# Editing a nanobody against ArsD

The target is the arsenical resistance operon trans-acting repressor ArsD, from Moorella.

Target sequence: MAKVKVEIYDYPSSGGGCGCGCGGGAAMTTAAIKKQVGELQQQLEEKFAGQAEAVYIDLRAVPRDQVPSELRALTNGPYPAPLVVVDGTPRYAGDIPCEEIIKEVGNILA

Starting nanobody, numbered sequentially along the chain: QVQLQESGGGLVQPGGSLRLSCAASGTFTIGYLMGWYRQAPGKERELVASINNGGGTYYAESVEGRFTISRDNVKNTLYLQMNSLKPEDTAMYYCRDYSSGSWGQGTQVTVSS

Co-folded model of the target and the binder:
């Protein structure tokens, strides 16, 4: 049986209106994203024993004009990093809500 | 261990068509963002097309209108339909799953008269 994937896409964010050094309020920093992905992966393993995984993807490694149109539109202004994709569907932006994600994964695996 | 396997390459005349497939092996699920790359002799590997789940696409200018990327999530497979092939399309074609960072071994496409 294929695992349920939770994919967390990191990218440059338009949170430039933040005057306090940006973090927590608009977009997460790369360091915070990576830490939270690790924590989410640990919780998924505890709850679902190899039936689910969380992965980090650095969209900066893809030239912006080469990102597919829908993903580009989502990440090119309206949604602060990261974009959280649960089982192939974009679900959250700007935060990694572990409790909500774990609940959704549980419903998918049920 | 190979997670992705390309197939469907071959020798074809100019103007011909080929359909490439990329299948994920075992329990691996292809990710939200998938792409096809190609590498011609003596050139850098370049992105040809990409697709996200939900139908958003990108095509390199050199192939737009001739190539179509698609995916089948039930079969866990990525496709590239290549029409109106030109000698310039001759290359090794590679599938990429961005979530795992994996590449396949490639499938050769050769377009010559």
């Amino acid at each position: 049986m294929a695992k349920v994937k939770v994919e967390i896409y990191d990218y440059p964010s338009s949170g430039g209106g933040c005057g306090c050094g940006c973090g927590g309020g608009a977009a997460m920093t790369t360091a915070a994203i990576k830490k939270q992905v690790g924590e989410l992966q640990q919780q998924l393993e505890e709850k679902f024993a190899g039936q689910a995984e969380a992965v980090y993807i650095d969209l900066r490694a893809v030239p912006r004009d080469q990102v597919p149109s829908e993903l580009r539109a989502l990440t090119n202004g309206p949604y602060p990093a990261p974009l959280v994709v649960v089982d192939g569907t974009p679900r959250y932006a700007g935060d990694i809500p572990c409790e909500e994600i774990i609940k959704e994964v549980g419903n998918i695996l049920a | 261990q190979v997670q992705l396997q390309e197939s469907g390459g071959g020798l074809v005349q100019p103007g011909g068509s080929l359909r490439l497939s990329c299948a994920a092996s075992g329990t691996f699920t292809i990710g939200y963002l998938m792409g096809w790359y190609r590498q011609a002799p003596g050139k850098e590997r370049e992105l040809v097309a990409s697709i996200n789940n939900g139908g958003g696409t990108y095509y390199a200018e050199s192939v737009e209108g001739r190539f179509t990327i698609s995916r089948d999530n039930v079969k866990n497979t990525l496709y590239l339909q290549m029409n109106s092939l030109k000698p310039e399309d001759t290359a090794m074609y590679y599938c990429r799953d961005y979530s795992s960072g994996s590449w396949g071994q490639g499938t050769q496409v050769t377009v010559s008269s």

All structures and outcomes here come from computational prediction rather than measurement, and real binding may differ.

## CDR2 and its CDR1 neighbor

The first candidate is Ile51Tyr, in CDR2, where the isoleucine only grazes the target's Pro68. Predicted binding after Ile51Tyr is much weaker, and the starting design remains the running best. No reliable complex emerges. With so little contact to lose, the likely problem is that a bulky ring disturbs the loop itself.

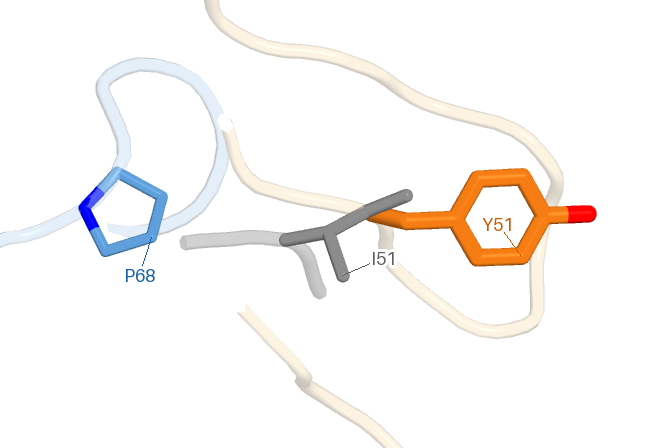
Ile51Tyr beside target Pro68, with the old side chain gray, the new one orange and target residues blue. Throughout, dashed lines are the polar contacts of just the one model drawn; the description keeps to bonds found in a majority of the models.

Next comes Phe28Trp + Gly56Asp. In CDR1, Phe28 has no steady contact, while Gly56 in CDR2 skims target Pro68, Ser69 and Glu70. Introduce the pair and what you get is a predicted improvement, making this the running best. Trp28 rests against target Lys5 and Glu53. Asp56 hydrogen-bonds to target Ser69 and the backbone of Glu70, despite that residue's nearby negative charge. These additions seem to outweigh contacts lost by the binder's Leu33, Ser50 and Thr57, though neither edit can be credited alone.

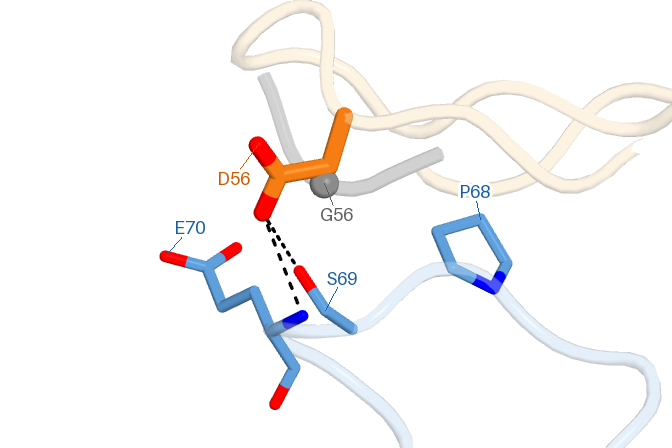
Gly56Asp with target Pro68, Ser69 and Glu70.

Asn52Leu replaces a CDR2 residue that lies against target Pro68 and hydrogen-bonds to Glu70. The predicted result is a gain over the running best, and the edit is carried forward. Leu52 gives up the hydrogen bond but contacts target Pro68, Glu70 and Leu71, and the binder's Asp56 settles against Glu70. Covering a proline and a leucine with a nonpolar side chain is probably worth more than an exposed hydrogen bond, for which water competes.

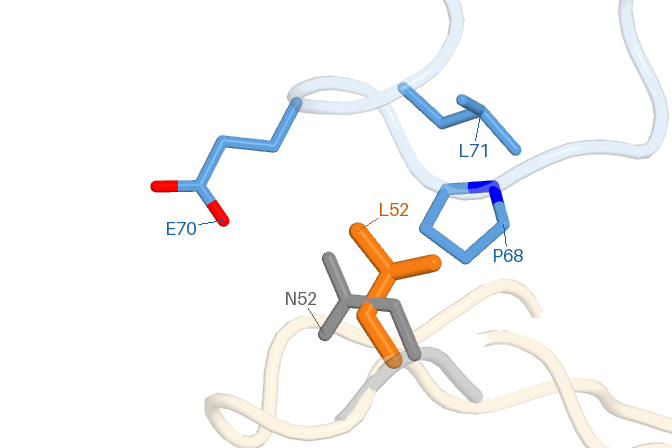
Asn52Leu with target Pro68, Glu70 and Leu71.

## CDR1 along the target's strands

Tyr32Leu alters a well-connected CDR1 residue. The tyrosine's backbone hydrogen-bonds to target Glu7, and the residue lies against Tyr9, Leu71, Val85, Gly88 and Pro90. Binding after this edit is expected to be far weaker, so Tyr32 stays. The variant cannot be placed on the target with confidence. Leucine is hydrophobic, but probably too short to span the patch that the ring covers.

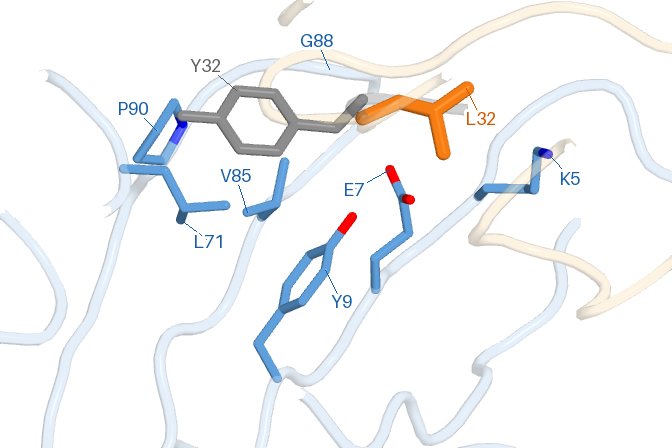
Tyr32Leu, overlaid on the earlier design's pose, with target residues including Glu7, Tyr9, Val85 and Pro90.

Thr29Glu changes a CDR1 residue whose backbone hydrogen-bonds to target Lys5. Introduce it and the model shows essentially no shift in binding, so it is not adopted. Glu29 keeps that bond, as a different side chain usually can, but brings its charge near target Asp87. The salt bridge from the binder's Asp97 to target Lys5 also disappears, with little apparent net cost.

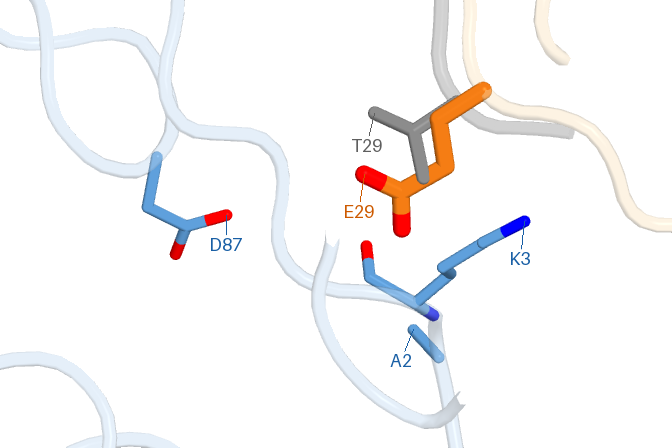
Thr29Glu with target Ala2, Lys3 and Asp87.

## CDR2 around the target's Pro68

Leu52Met revisits the side chain covering target Pro68, Glu70 and Leu71. Here the computed result is a large loss relative to the running best, which keeps its leucine. Met52 touches the same residues, while the binder's Trp28 loses target Glu53. The contacts hardly explain so large a drop, although branched leucine may fit more snugly than flexible methionine.

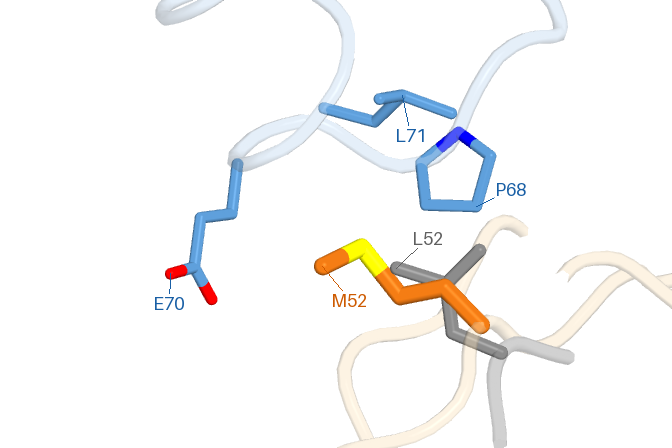
Leu52Met with target Pro68, Glu70 and Leu71.

Ile51Trp returns to the isoleucine that brushes target Pro68. Modelled binding after Ile51Trp is much weaker, and the edit is discarded. As with tyrosine, no trustworthy arrangement is found. Position 51 usually points into a nanobody's core, so both large rings probably crowd the structure supporting CDR2.

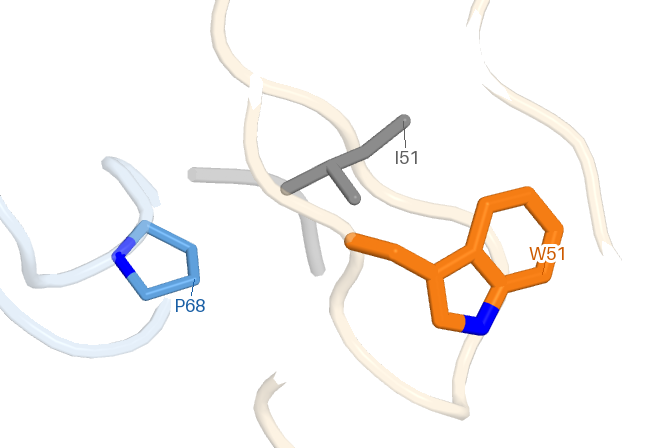
Ile51Trp beside target Pro68.

## Contacts from across the CDRs

The next candidate is Tyr58Met + Ser99Pro. Tyr58, in CDR2, lies along target Asp65, Gln66 and Pro68. Ser99, in CDR3, hydrogen-bonds to target Lys5 and touches both Lys5 and Glu7. Introduce both edits and you get a steep predicted decline, so neither is kept. Met58 retains the old contacts and adds target Val67, while Pro99 meets Glu7 and Ile57 but loses Lys5. New hydrogen bonds from the binder's Tyr37 and Ser50 to target Gln66 evidently do not compensate. The missing serine bond, a constrained CDR3 or the missing ring could each be responsible.

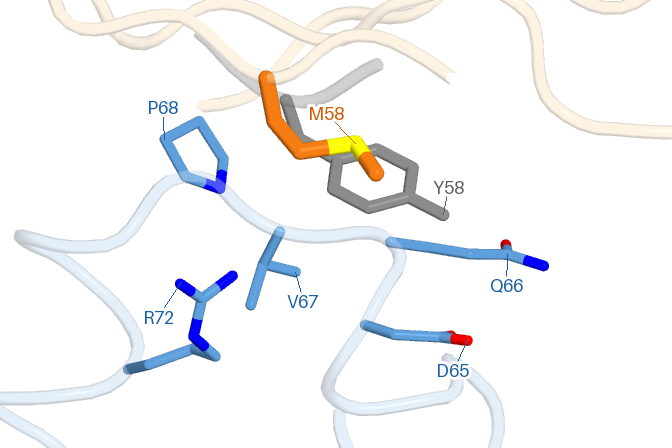
Tyr58Met with target Asp65, Gln66, Val67, Pro68 and Arg72.

Thr29Pro again edits the residue whose backbone bonds to target Lys5. Examined for binding, this variant shows a predicted gain and becomes the running best. Pro29 keeps the bond, presumably through its carbonyl, and leans on target Lys3. The binder's Thr27 and Trp28 also reach Lys3, with Thr27 forming a hydrogen bond, although Trp28 and Asp97 lose their contacts with target Lys5. Proline restricts the backbone and may hold CDR1 in a shape that suits this edge of the target, as threonine and glutamate would not.

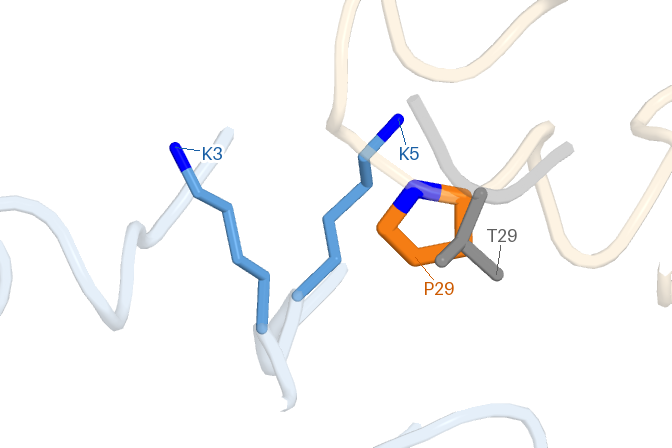
Thr29Pro with target Lys3 and Lys5.

Tyr32Lys replaces the tyrosine that now covers target Tyr9, Val85, Gly88 and Pro90 and bonds through its backbone to Glu7. Binding afterward is predicted to be far weaker, and the running best stands. The model finds no dependable complex. Although target Glu7 offers an opposite charge, the patch is largely nonpolar, and a thin, charged chain is probably a poor substitute for a broad ring.

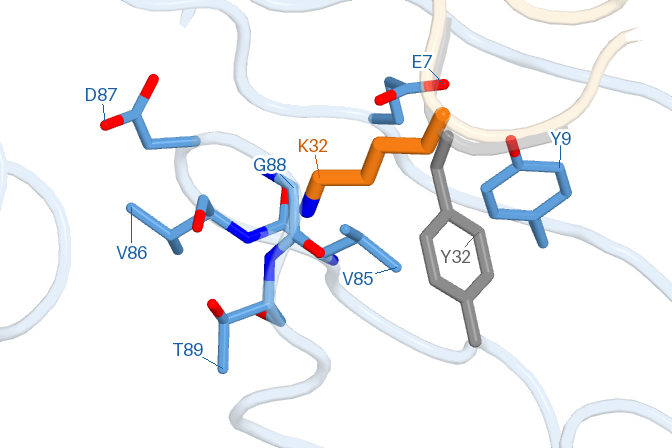
Tyr32Lys, overlaid on the earlier design's pose, with target Glu7, Tyr9 and Val85 through Thr89.

## Facing the target's Gln66–Pro68 loop

Ser50Ile enlarges a CDR2 residue that only lightly touches target Gln66, Val67 and Pro68. Introduce it and the prediction is a sharp decline in binding, so Ser50 remains. Ile50 does reach target Val62 and Pro68, but the binder's Leu33 loses Pro68 and its Thr27 loses Lys3. The added bulk seems to shift the nanobody, trading established contacts for new ones.

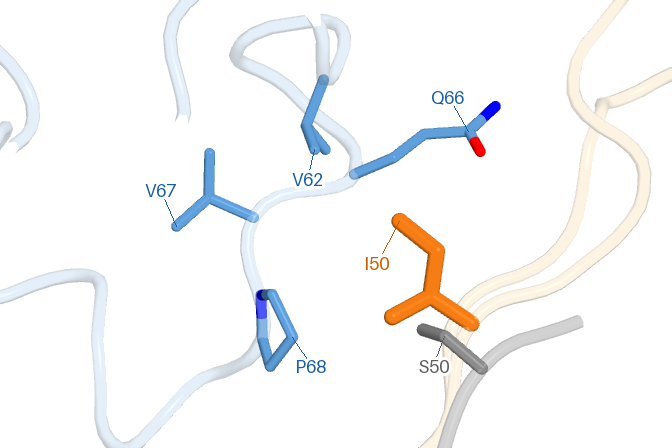
Ser50Ile with target Val62, Gln66, Val67 and Pro68.

Leu33Asp + Ser50Gly pairs an edit at that lightly engaged serine with one at Leu33, a CDR1 residue resting on target Pro68 and Leu71. The modelled result is a heavy loss relative to the running best, and both edits are dropped. No convincing binding geometry remains. Placing a carboxylate against nonpolar residues is a plausible cause, but glycine may also loosen CDR2, and this candidate cannot separate the effects.

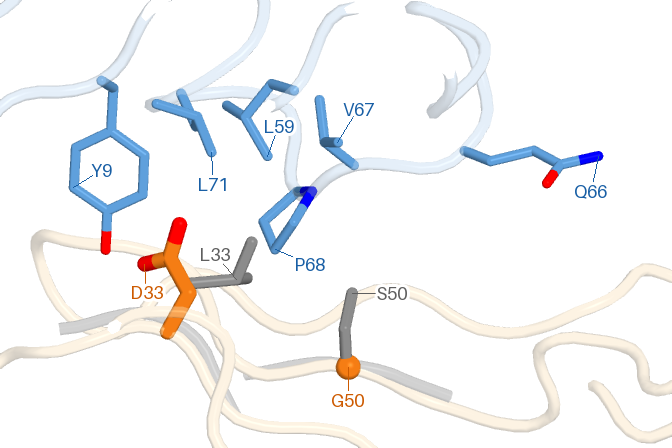
Leu33Asp + Ser50Gly, overlaid on the earlier design's pose, with target residues including Tyr9, Gln66, Pro68 and Leu71.

## CDR3 and the far end of CDR2

Ser99Phe changes the CDR3 serine that hydrogen-bonds to target Lys5 and sits against Lys5 and Glu7. Expected binding after Ser99Phe is much weaker, so the serine is retained. The variant's placement is uncertain. Phenylalanine, like the earlier proline, has no hydroxyl, which suggests that this charged spot suits a small polar residue.

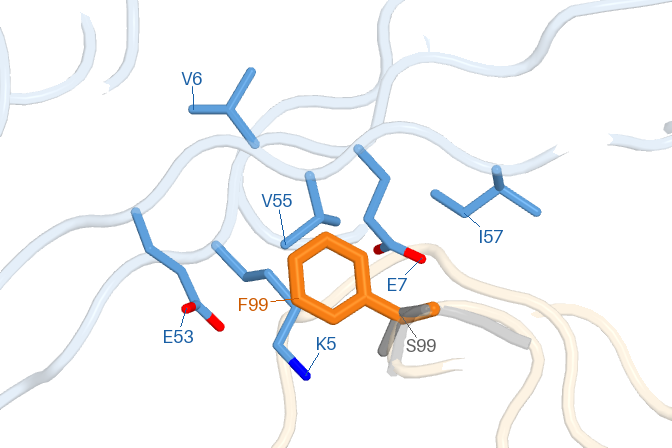
Ser99Phe, overlaid on the earlier design's pose, with target residues including Lys5, Glu7, Val55 and Ile57.

Thr57Asn edits a CDR2 residue in glancing contact with target Pro68 and Ser69. Introduce it and there is no clear shift in predicted binding, leaving the running best unchanged. Asn57 still only skims Pro68. The binder's Asp97 regains its salt bridge to target Lys5, while Asp56 and Tyr58 lose target Pro68 and Val67, respectively. This peripheral position seems to tolerate either polar side chain.

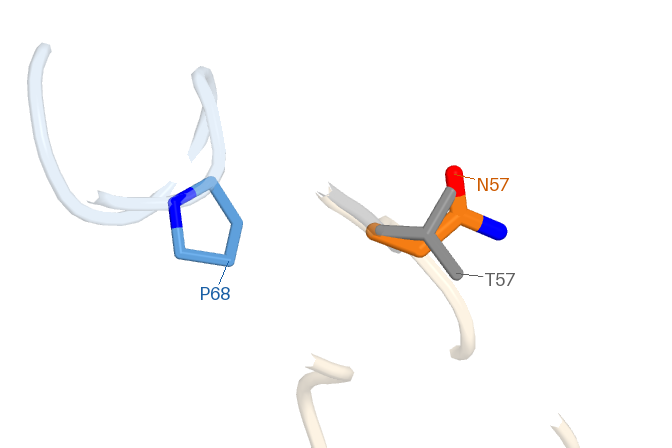
Thr57Asn beside target Pro68.

Tyr58Phe removes the hydroxyl from a ring that now lies along target Gln66, Val67 and Pro68. The computed result is near parity with the running best, so Tyr58 stays. Phe58 makes the same contacts, suggesting that the ring does the work and the hydroxyl adds little.

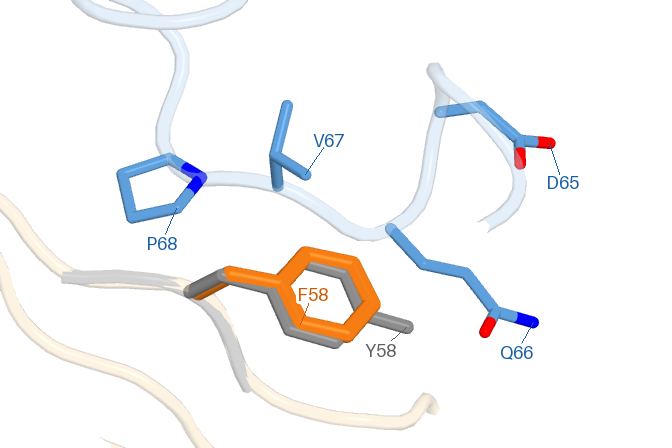
Tyr58Phe with target Asp65, Gln66, Val67 and Pro68.

Tyr98Phe makes the same chemical change in CDR3, where the tyrosine is only loosely in touch with target Ile57, Leu59 and Val62. Predicted binding after Tyr98Phe is far weaker, and the edit is rejected. The model cannot settle on a reliable complex. Such sparse contacts do not explain the loss, though the hydroxyl might help organize the binder's own loop.

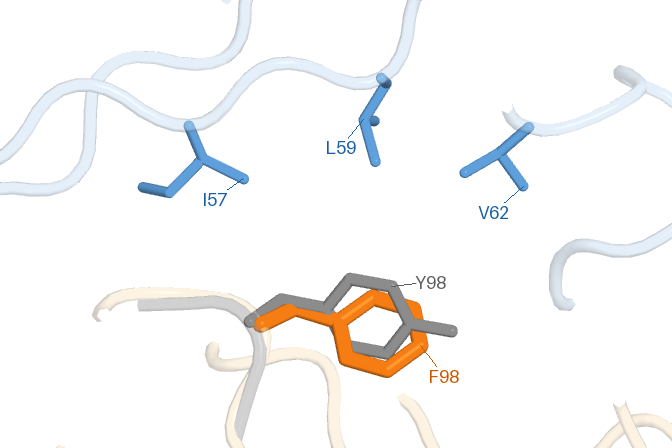
Tyr98Phe, overlaid on the earlier design's pose, with target Ile57, Leu59 and Val62.

## CDR1 near the target's Lys3 and Tyr9

Tyr32Leu is now tried with Pro29 in place. The tyrosine still bonds through its backbone to target Glu7 and covers Tyr9, Val85, Gly88 and Pro90. Introduce leucine and you again get a large predicted decline, so Tyr32 is kept. This time the complex can be interpreted. Leu32 holds target Glu7, Tyr9 and Val85 but misses Gly88 and Pro90, and the binder's Asn53 no longer rests against Gly88. This supports the inference that the ring's reach matters.

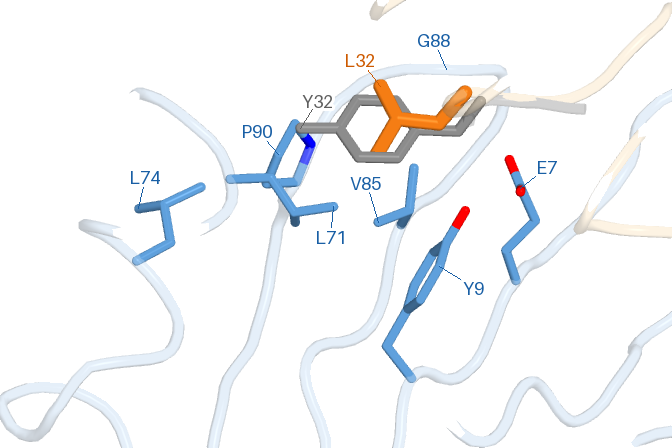
Tyr32Leu with target Glu7, Tyr9, Leu71, Leu74, Val85, Gly88 and Pro90.

Thr27Lys + Tyr32Ile changes that same tyrosine together with Thr27, which touches and hydrogen-bonds to target Lys3. The predicted result is a large loss relative to the running best, and neither edit is adopted. No credible placement emerges. Isoleucine probably shares leucine's lack of reach, and Lys27 could repel target Lys3, but their separate effects are unknown.

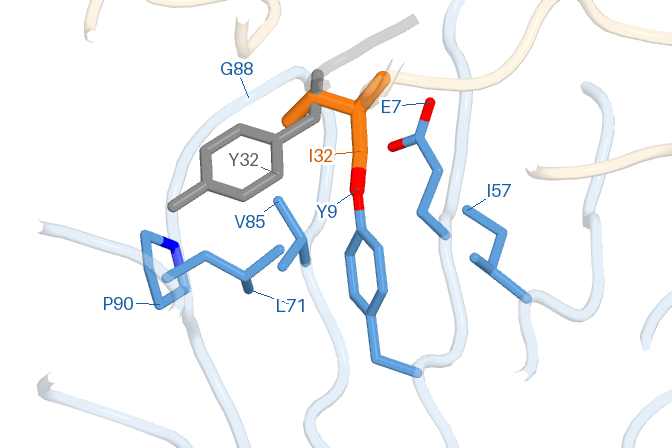
Tyr32Ile with target residues including Glu7, Tyr9, Val85, Gly88 and Pro90.

## What ArsD wants from a binder

The overall best design carries Phe28Trp + Thr29Pro + Asn52Leu + Gly56Asp. It is predicted to bind far better than the starting nanobody, with a confidently modelled interface.

Final sequence: QVQLQESGGGLVQPGGSLRLSCAASGTWPIGYLMGWYRQAPGKERELVASILNGGDTYYAESVEGRFTISRDNVKNTLYLQMNSLKPEDTAMYYCRDYSSGSWGQGTQVTVSS

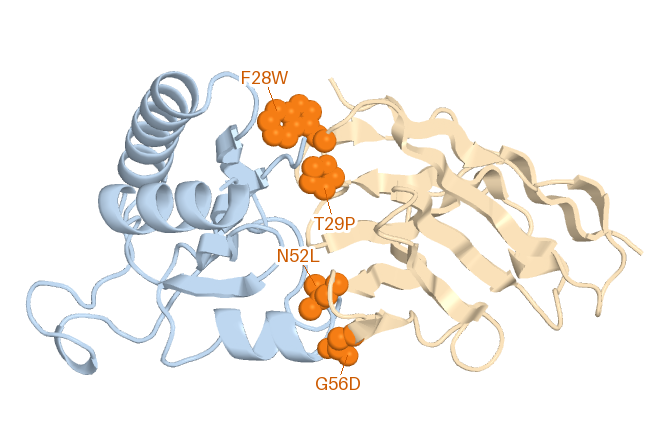
The whole final complex, with the target pale blue, the binder pale orange and the side chains that differ from the start as orange spheres.

Along the target's strands, the predictions favor the binder's Tyr32 spanning the patch from Tyr9 to Pro90, and a small polar Ser99 beside target Lys5 and Glu7. They favor Pro29 and Thr27 against target Lys3, with Trp28 lying across target Lys3 and Gly50 through Glu53.

Around the target's Pro68 and Leu71, they favor nonpolar cover from the binder's Leu33 and Leu52, with either tyrosine or phenylalanine at 58. The binder's Asp56 supplies hydrogen bonds to target Ser69 and Glu70, though its benefit is seen only together with Trp28. Its Asp97 salt bridge appears dispensable.

The predictions argue against nonaromatic replacements at binder position 32, large rings at 51, methionine at 52, isoleucine at 50, phenylalanine at 98 or 99 and, less certainly, a charge at 33. Light contact is no guarantee of room to edit: Ser50, Ile51 and Tyr98 scarcely meet the target, yet every candidate that changes them is predicted to bind much more weakly.